# Reading a nanobody interface on a RusA endonuclease

The starting design is a 121-residue nanobody (VHH) that sits against the β-strands of a RusA family crossover junction endodeoxyribonuclease from Betaproteobacteria. Every structure and binding outcome here is a computer prediction, not a measurement.

Target sequence: MKSITLVLPYPISANRYWRTYMPKGFKAPVTTLSAEAKAYKKLVAGIIHRAGVRKPFDGRVAVDIALYPHRPQDWARRAKKDPECWDDDVQCIDLDNANKVLLDSLKGLVFHDDKWVRKLFGERMEPDGDARVVVTITQLVPERAQQGLFAARQKHRATRGNDGTCSSTETLGSLGGRHRKLASNLRGD

Starting nanobody: QVQLVESGGGVVQPGRSLRLSCAASGFTFSNYDMGWYRQAPGKQRELVASITLTGRLINYADSVKGRFTISRDNSKNTMYLQMNSLKPEDTAVYYCAKAKYNSYFDEADYWGQGTQVTVSS

Here is the predicted structure of the unmutated complex.
Amino acid sequence: MKSITLVLPYPISANRYWRTYMPKGFKAPVTTLSAEAKAYKKLVAGIIHRAGVRKPFDGRVAVDIALYPHRPQDWARRAKKDPECWDDDVQCIDLDNANKVLLDSLKGLVFHDDKWVRKLFGERMEPDGDARVVVTITQLVPERAQQGLFAARQKHRATRGNDGTCSSTETLGSLGGRHRKLASNLRGD
Amino acid sequence: QVQLVESGGGVVQPGRSLRLSCAASGFTFSNYDMGWYRQAPGKQRELVASITLTGRLINYADSVKGRFTISRDNSKNTMYLQMNSLKPEDTAVYYCAKAKYNSYFDEADYWGQGTQVTVSS
């Protein structure tokens, strides 16, 4: 298993990362990267390069995102008053927007494309100083490849002829076939 | 100053259990991935288990999968290793280790002094 942890700059919000406008003569609006988004991607790429990443992980990945908002100057007073919930009022971009920006900034550099992200975790963290995001990307080994050809039978192969190979799974260890529908995370679309 | 202090080692019979603890200080524990390494006599130090700063992603060496469980409690600045079904091959000095930023998970920049685990009849 391979895994890498990167400390990245606090992401800009999604509404500053993508720009949507109506070019003269077009029938529909066009969405493109903002100047701030291009600058953010360049900073991220530099960090990835200095961390020794030569090419993206092949295949499936898990992405774990820990988002740290900036710690306000009066944090100690707030925490003394309410140790459990003092940071509820701290300004922070929405976690789902942070996830979108971070995945866009990492693809092609640490993993090939968003379709390979099989697990995505996000957590808004209690502030501890400077605003930042910490991302861990882990290369995943497909479970069916580990279990061998006959590990997960279910339907196919035993009842007639040659299809399911005696509960030899349908092939395929695919990607966990049926789960591909369930494994995609809803991102609030 | 970074300090990592392991405890919980000892001498046990095969098939028994031990729980190791690592008390961390001198850095913001919750910001770092952590791991357990071990070194048997005459062998190189090897990664046993690792855990991300949030605790959500965990890796084990093949030799310990299903027997060992790594965990962390960020509120106590402590990492744990539950070692079940111990074998003589598990005899080693066990080290708590801190990963550095912007690195692969198996790269550590600080180790504790270690705690001895001996599994013998």

Numbering runs sequentially along each chain, without an antibody scheme. Residues belong to the binder unless marked as the target's.

CDR3 lies alongside the target's first strand, pairing backbone to backbone: N102 and S103 with target T5, and F105 with target S3. Between them, Y104 rests on target I4 and F57. In CDR1, N31 hydrogen-bonds to target Y68, D128 and R132, and D33 to target T5. CDR2 covers neighbouring strands, where R56 meets the acidic target residues D64 and E123.

Each step mutates the parent, meaning the best design so far.

## The CDR3 strand and its neighbours

Step 1 is R56V/S103T/F105T. R56 forms salt bridges with target D64 and E123, while S103 and F105 pair with the target's first strand. Is this set affinity-enhancing, affinity-reducing or neutral?

Prediction: strongly affinity-reducing. No reliable pose emerges, and the starting design remains the parent. Valine cannot make arginine's salt bridges, which may contribute, but its effect cannot be separated from that of the threonines.

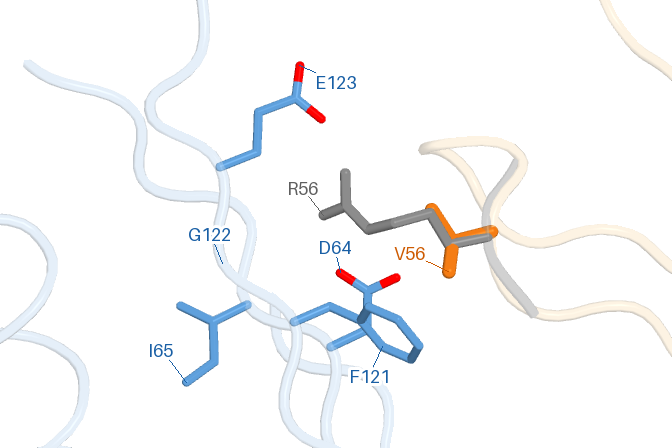
R56V laid onto the parent's pose near target D64, F121 and E123, with the old side chain gray, the new one orange and target residues blue. These views use one predicted model apiece and draw its polar contacts as dashes; a bond that most other predictions lack is treated as absent in the text.

Step 2 is F105L. F105 lies against target S3 and shares a backbone hydrogen bond with it. Does leucine make the nanobody bind better?

Prediction: yes, binding goes up a lot, and this variant becomes the parent. L105 keeps the same contacts with target S3. The pose shifts, weakening or removing those of T52, T54 and N59 with target T136, D64 and M1, respectively. A smaller hydrophobic side chain may fit more easily beside the strand, but the contacts do not explain the gain.

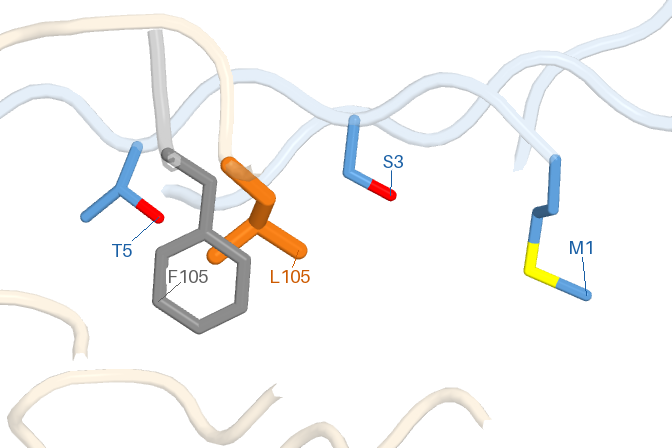
F105L beside target M1, S3 and T5.

Step 3 is Y101P, replacing a ring that leans on target V7. True or false: the variant binds less well than the parent?

Prediction: true, it binds less well. P101 only grazes target T5. In the shifted pose, T52 and T54 regain target T136 and D64, but N102 leaves target L6. Lost packing along the strand plausibly outweighs those gains in this parent.

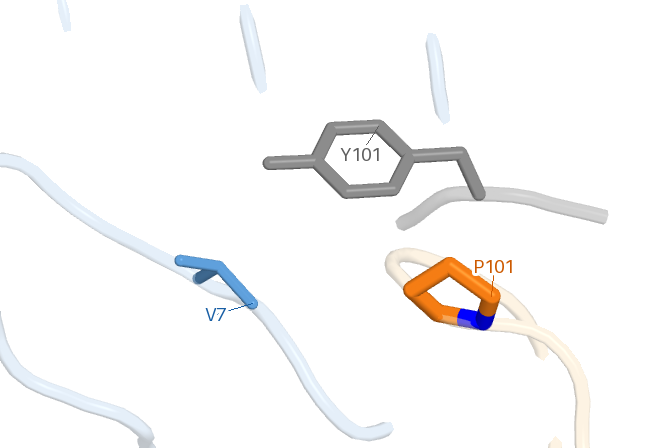
Y101P next to target V7.

Step 4 is Y101P/Y104W/L105F. In the parent, Y101 touches target V7, Y104 touches target K2, I4 and F57, and L105 pairs with target S3. What does this do to the strength of the complex?

Prediction: it weakens it. W104 adds target S3 and V53 to its contacts and F105 keeps the backbone pairing, but P101 finds no lasting partner. Proline at 101 and phenylalanine at 105 have each fared worse in single comparisons, so tryptophan need not be the cause.

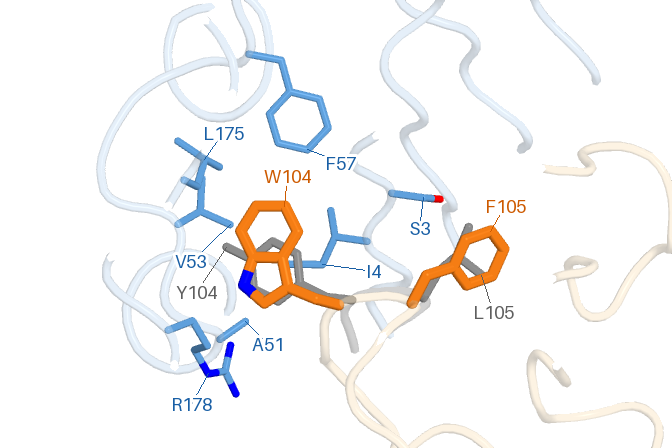
Y104W and L105F near target S3, I4, V53 and F57, with the parent laid onto the new pose.

Step 5 is N102Y. N102 sits against target L6 and hydrogen-bonds to the backbone of target V7. Does tyrosine weaken or strengthen the association?

Prediction: it weakens it greatly. The nanobody can no longer be placed with confidence. A large ring probably cannot fit where the short amide approaches the target's backbone.

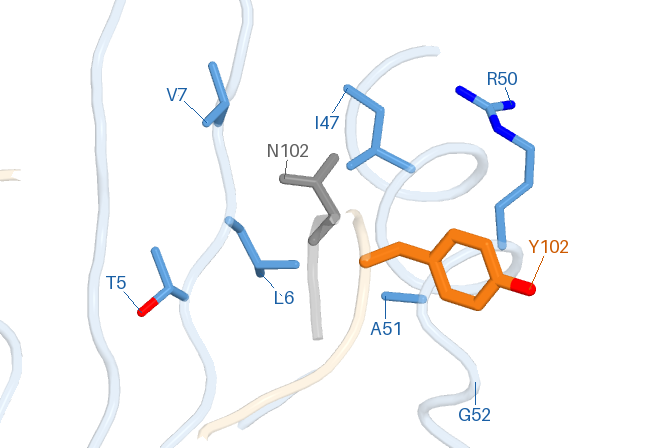
N102Y laid onto the parent's pose near target L6, V7, I47 and A51.

Step 6 is D33N/S103G/Y104W. D33 and the backbone of S103 hydrogen-bond to target T5, and Y104 rests on target K2, I4 and F57. How would these mutations change the interaction?

Prediction: they likely wouldn't change it, so the parent stays. N33 and G103 keep their bonds to target T5, and W104 again adds target S3 and V53. L57 and N59 reach target M1, while N102 loses target L6. Backbone pairing needs no side chain, which may be why glycine is tolerated.

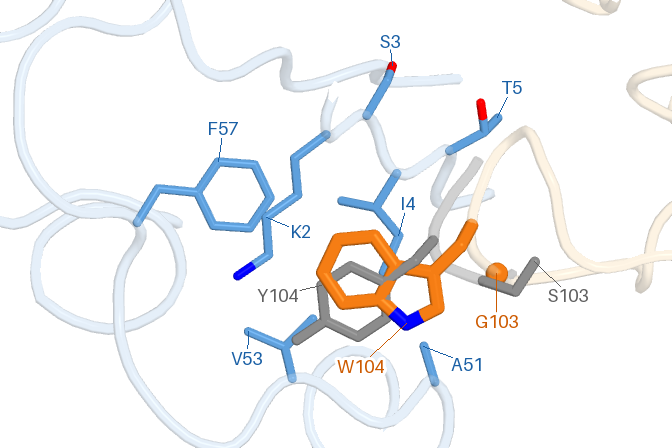
Y104W and S103G with target I4, T5, V53 and F57.

## The sheet face under CDR1 and CDR2

Step 7 is D33L/R56Y/N102Y. D33 bonds to target T5, R56 to target D64 and E123, and N102 to the backbone of target V7. Would you class this set as enhancing affinity, reducing it or neutral?

Prediction: it reduces affinity sharply, leaving no dependable pose. N102Y does that alone, so this step says little about the other mutations.

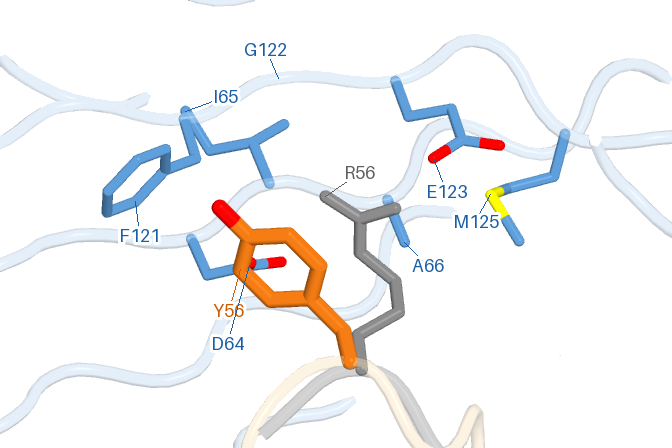
R56Y laid onto the parent's pose near target D64, F121, E123 and M125.

Step 8 is R56H/N102M/Y104V. It changes the arginine at target D64 and E123, the asparagine at target L6 and V7, and the tyrosine on target K2, I4 and F57. Does binding improve?

Prediction: no, it is much worse. The nanobody adopts a different pose, with H56 touching target F121 and hydrogen-bonding to target E123. M102 pairs with the backbone of target T5, and V104 makes no consistent contact. Valine may be too short for the hydrophobic patch, though the salt bridges and the bond to target V7 disappear too.

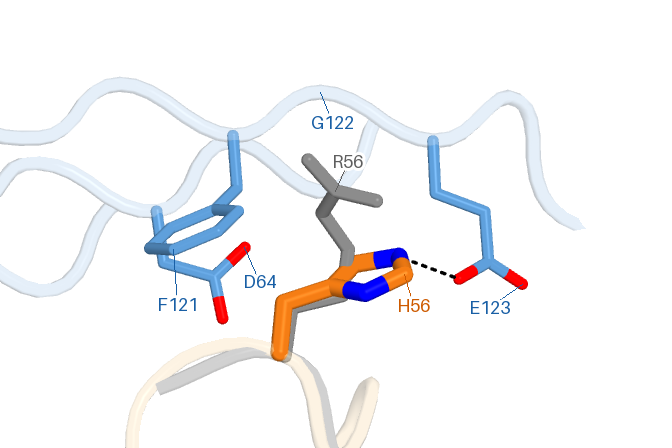
R56H near target D64, F121 and E123, with the parent laid onto the new pose.

Step 9 is T52L/L53R/Y104R. T52 brushes target T5 and T136, L53 lies on target T5 and V134, and Y104 covers target I4 and F57. True or false: this variant falls short of the parent?

Prediction: true, it binds far less well, and its position is uncertain. Placing charged arginines on largely nonpolar surfaces is a likely cost, although neither is tested alone.

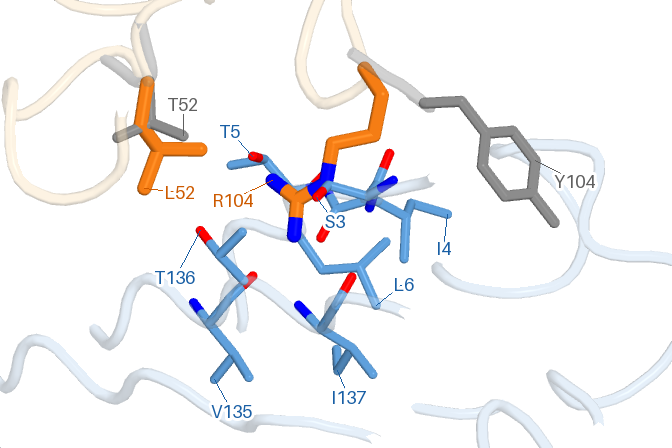
Y104R and T52L laid onto the parent's pose near target I4, T5 and T136.

Step 10 is D33R/L53F/R56G. D33 and L53 both touch target T5, L53 also meets target V134, and R56 pairs with target D64 and E123. What happens to the strength of the complex?

Prediction: it drops steeply, with no convincing pose. Glycine offers the acidic patch no side chain, while the larger residues at 33 and 53 may crowd target T5. Any of these could be responsible.

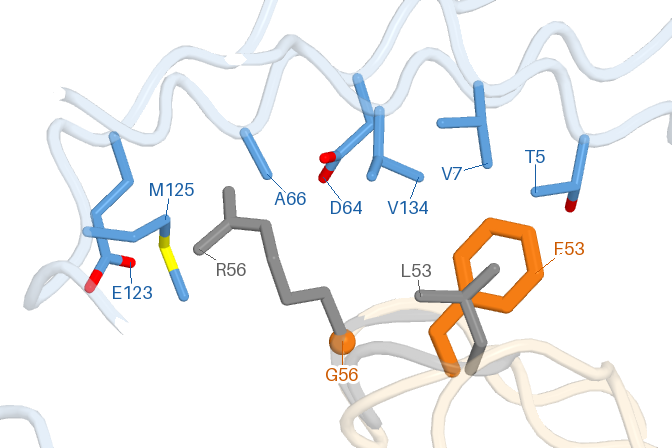
R56G and L53F laid onto the parent's pose near target T5, D64, E123 and V134.

## Along the target's first strand

Step 11 is N102S, shortening the residue that touches target L6 and bonds to the backbone of target V7. Does it weaken or strengthen the association?

Prediction: it weakens it severely, and no reliable pose is found. Bulk cannot be the problem here. In this parent's loop, serine may fail to reach the backbone that asparagine holds.

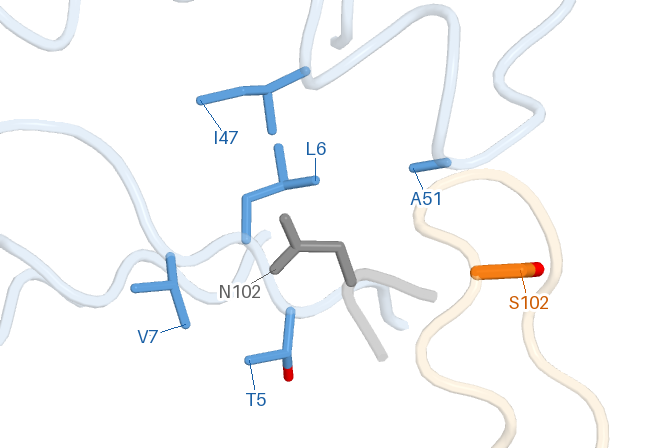
N102S laid onto the parent's pose near target T5, L6 and V7.

Step 12 is S103Y/Y104S/L105Y. S103 and L105 pair with target T5 and S3, flanking Y104 on target I4 and F57. How would the interaction change?

Prediction: it would become much weaker, with no settled placement. The mutations remove the ring from the hydrophobic patch and add rings on either side, which may disturb both packing and strand pairing.

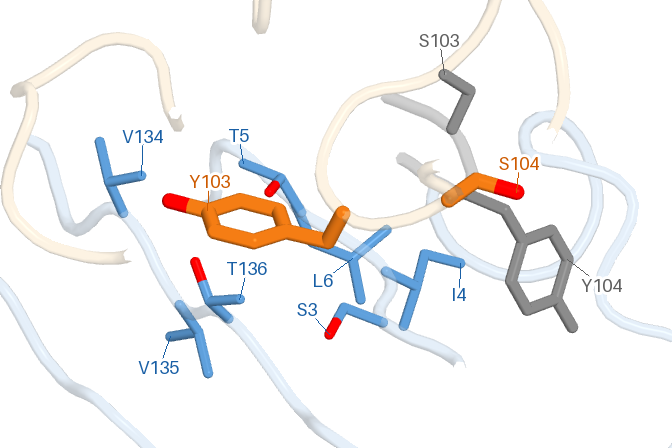
S103Y and Y104S laid onto the parent's pose near target S3, I4, T5 and T136.

Step 13 is N59L/Y104I/L105N. N59 lightly touches target M1, Y104 rests on target K2, I4 and F57, and L105 pairs with target S3. Is affinity enhanced, reduced or unchanged?

Prediction: greatly reduced. In a different pose, L59 meets target M1, K181 and L182, and N105 still bonds to the backbone of target S3. I104 lies on target G52 and V53 instead of I4 and F57. Keeping the pairing at 105 thus seems insufficient when the surrounding packing changes.

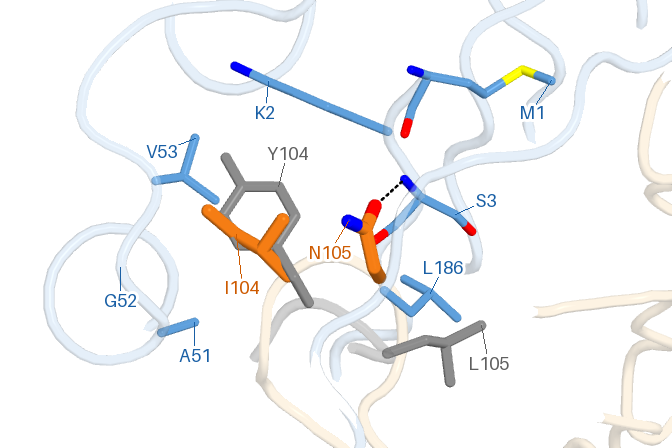
Y104I and L105N with target S3, G52 and V53.

Step 14 is T54S/Y104F/L105F. T54 sits against target Y68 and V134, Y104 against target K2, I4 and F57, and L105 against target S3. Does this variant bind better?

Prediction: no, it binds far worse and has no trustworthy pose. Undoing F105L probably contributes. Earlier designs with F105 do hold a pose, however, so the methyl of T54 or the hydroxyl of Y104 may matter as well.

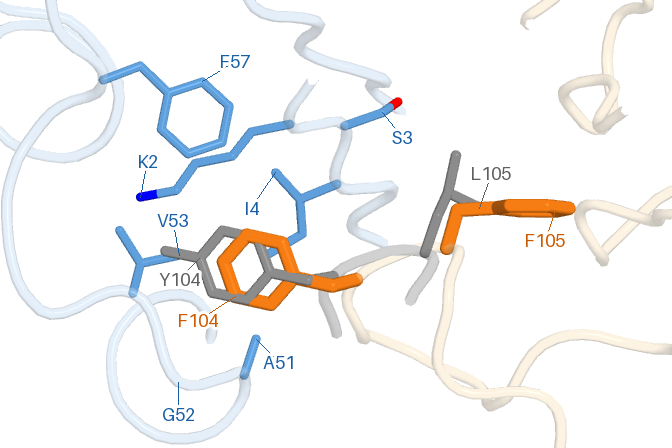
Y104F and L105F with target K2, S3, I4 and F57.

## The acidic patch and the middle of CDR3

Step 15 is R56Y/Y101P/S103G. R56 forms salt bridges with target D64 and E123 and touches target M125. Y101 leans on target V7, and S103 pairs with target T5. True or false: the variant binds less well than the parent?

Prediction: false, it binds better, and it becomes the parent with F105L retained. Y56 lies against target F121 and E123 and hydrogen-bonds to the latter. P101 skims target T5, L6 and V7, while G103 keeps the backbone pairing. As the pose shifts, N31 gains hydrogen bonds to target Y68 and D128, and D33 and N102 lose their packing on target T5 and L6.

Tyrosine's ring and hydroxyl plausibly suit a patch that is both aromatic and acidic. Glycine's flexibility may also help the loop accept a proline that is unfavourable alone. No single mutation can take the credit.

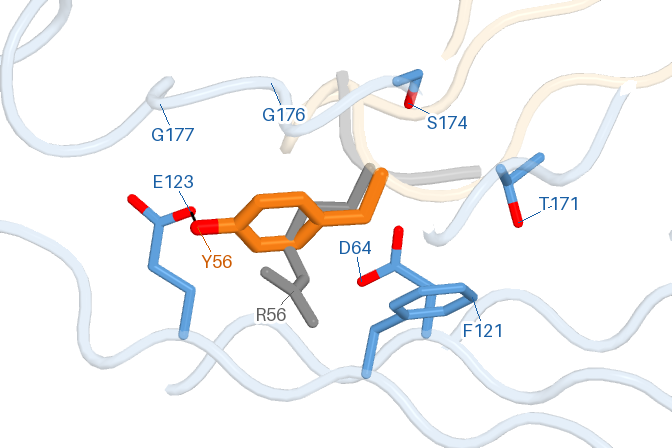
R56Y near target D64, F121 and E123, with the previous parent laid onto the new pose.

Step 16 is N102S in the new parent, where N102 hydrogen-bonds to the backbone of target V7. What does it do to the strength of the complex?

Prediction: nothing notable, so the parent keeps N102. With a shift in pose, S102 makes the same bond and also touches target L6. The contrast with step 11 suggests that the new background, perhaps the flanking P101 and G103, brings a shorter side chain within reach.

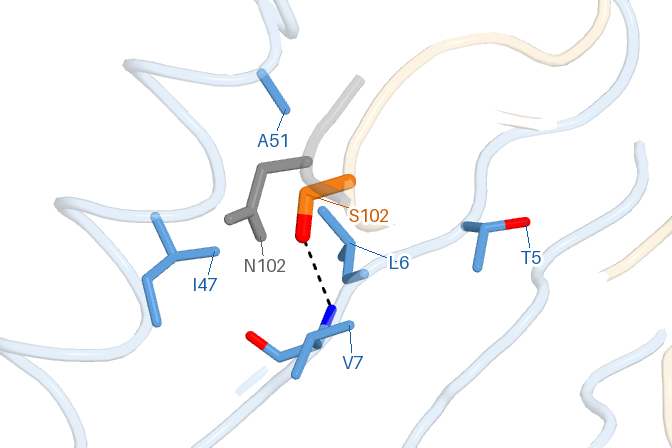
N102S beside target T5, L6 and V7.

Step 17 is T54R/Y56H/N102I. T54 hydrogen-bonds to target D64, Y56 contacts target F121 and E123, and N102 bonds to target V7. Does this set weaken or strengthen the association?

Prediction: it weakens it greatly, and the pose becomes uncertain. Isoleucine's side chain cannot hydrogen-bond, and arginine may be too long for threonine's place despite the nearby negative charge. The individual effects remain unresolved.

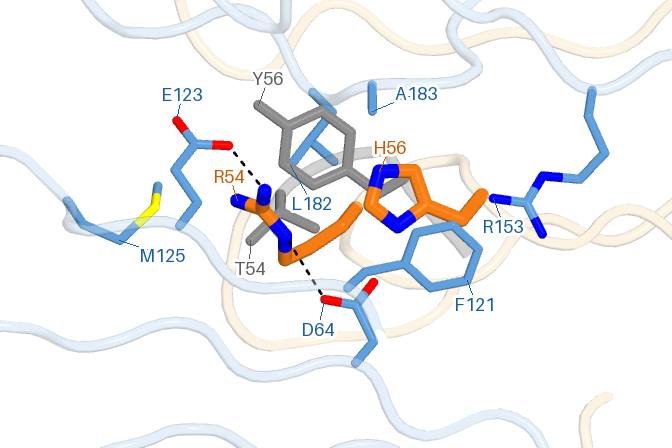
Y56H and T54R with target D64, F121, E123 and M125.

Step 18 is N102F, replacing the amide that bonds to the backbone of target V7. How would it change the interaction?

Prediction: it would weaken it a great deal, leaving no clear pose. As with tyrosine in step 5, the likely cause is a bulky ring where a small polar group fits.

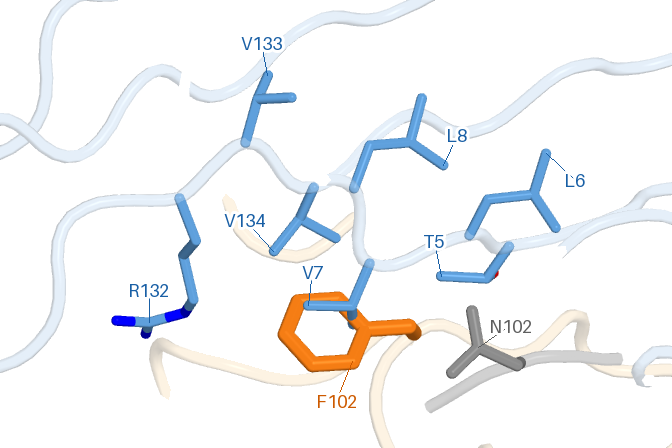
N102F laid onto the parent's pose near target T5, L6, V7 and V134.

## The whole interface

The best design comes from step 15 and carries R56Y/Y101P/S103G/F105L. It is predicted to bind far better than the start, with a confidently modelled interface.

Final nanobody: QVQLVESGGGVVQPGRSLRLSCAASGFTFSNYDMGWYRQAPGKQRELVASITLTGYLINYADSVKGRFTISRDNSKNTMYLQMNSLKPEDTAVYYCAKAKPNGYLDEADYWGQGTQVTVSS

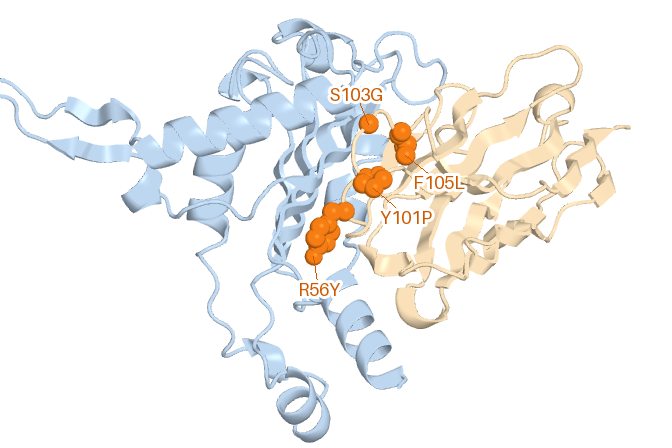
The final complex, with the target pale blue, the binder pale orange and side chains that differ from the start as orange spheres.

The predictions favour a CDR3 that pairs with the target's first strand, through the backbones of 103 and 105 at target T5 and S3. Leucine is preferred to phenylalanine at 105, the only gain traced to a single mutation. Serine or glycine suits 103. Position 104 does best with tyrosine or tryptophan over target I4, V53 and F57, though it is only ever changed alongside other positions. Position 102 calls for a small polar side chain facing the backbone of target V7: asparagine, or serine in the final background.

Across the sheet, the favoured design matches polar groups with polar groups: N31 with target Y68 and D128, D33 with target T5 and T136, and T52 and T54 with target D64. Hydrophobic L53 covers target A66, M125 and V134, and framework K65 forms a salt bridge with target E143. Position 56 can engage target E123 with arginine, or with tyrosine when P101 and G103 accompany it.

The predictions argue against aromatic rings at 102 and against introducing P101 alone. With less certainty, because the mutations come in groups, they also disfavour small or charged residues at 104, arginine or phenylalanine at 53, and short side chains at 56.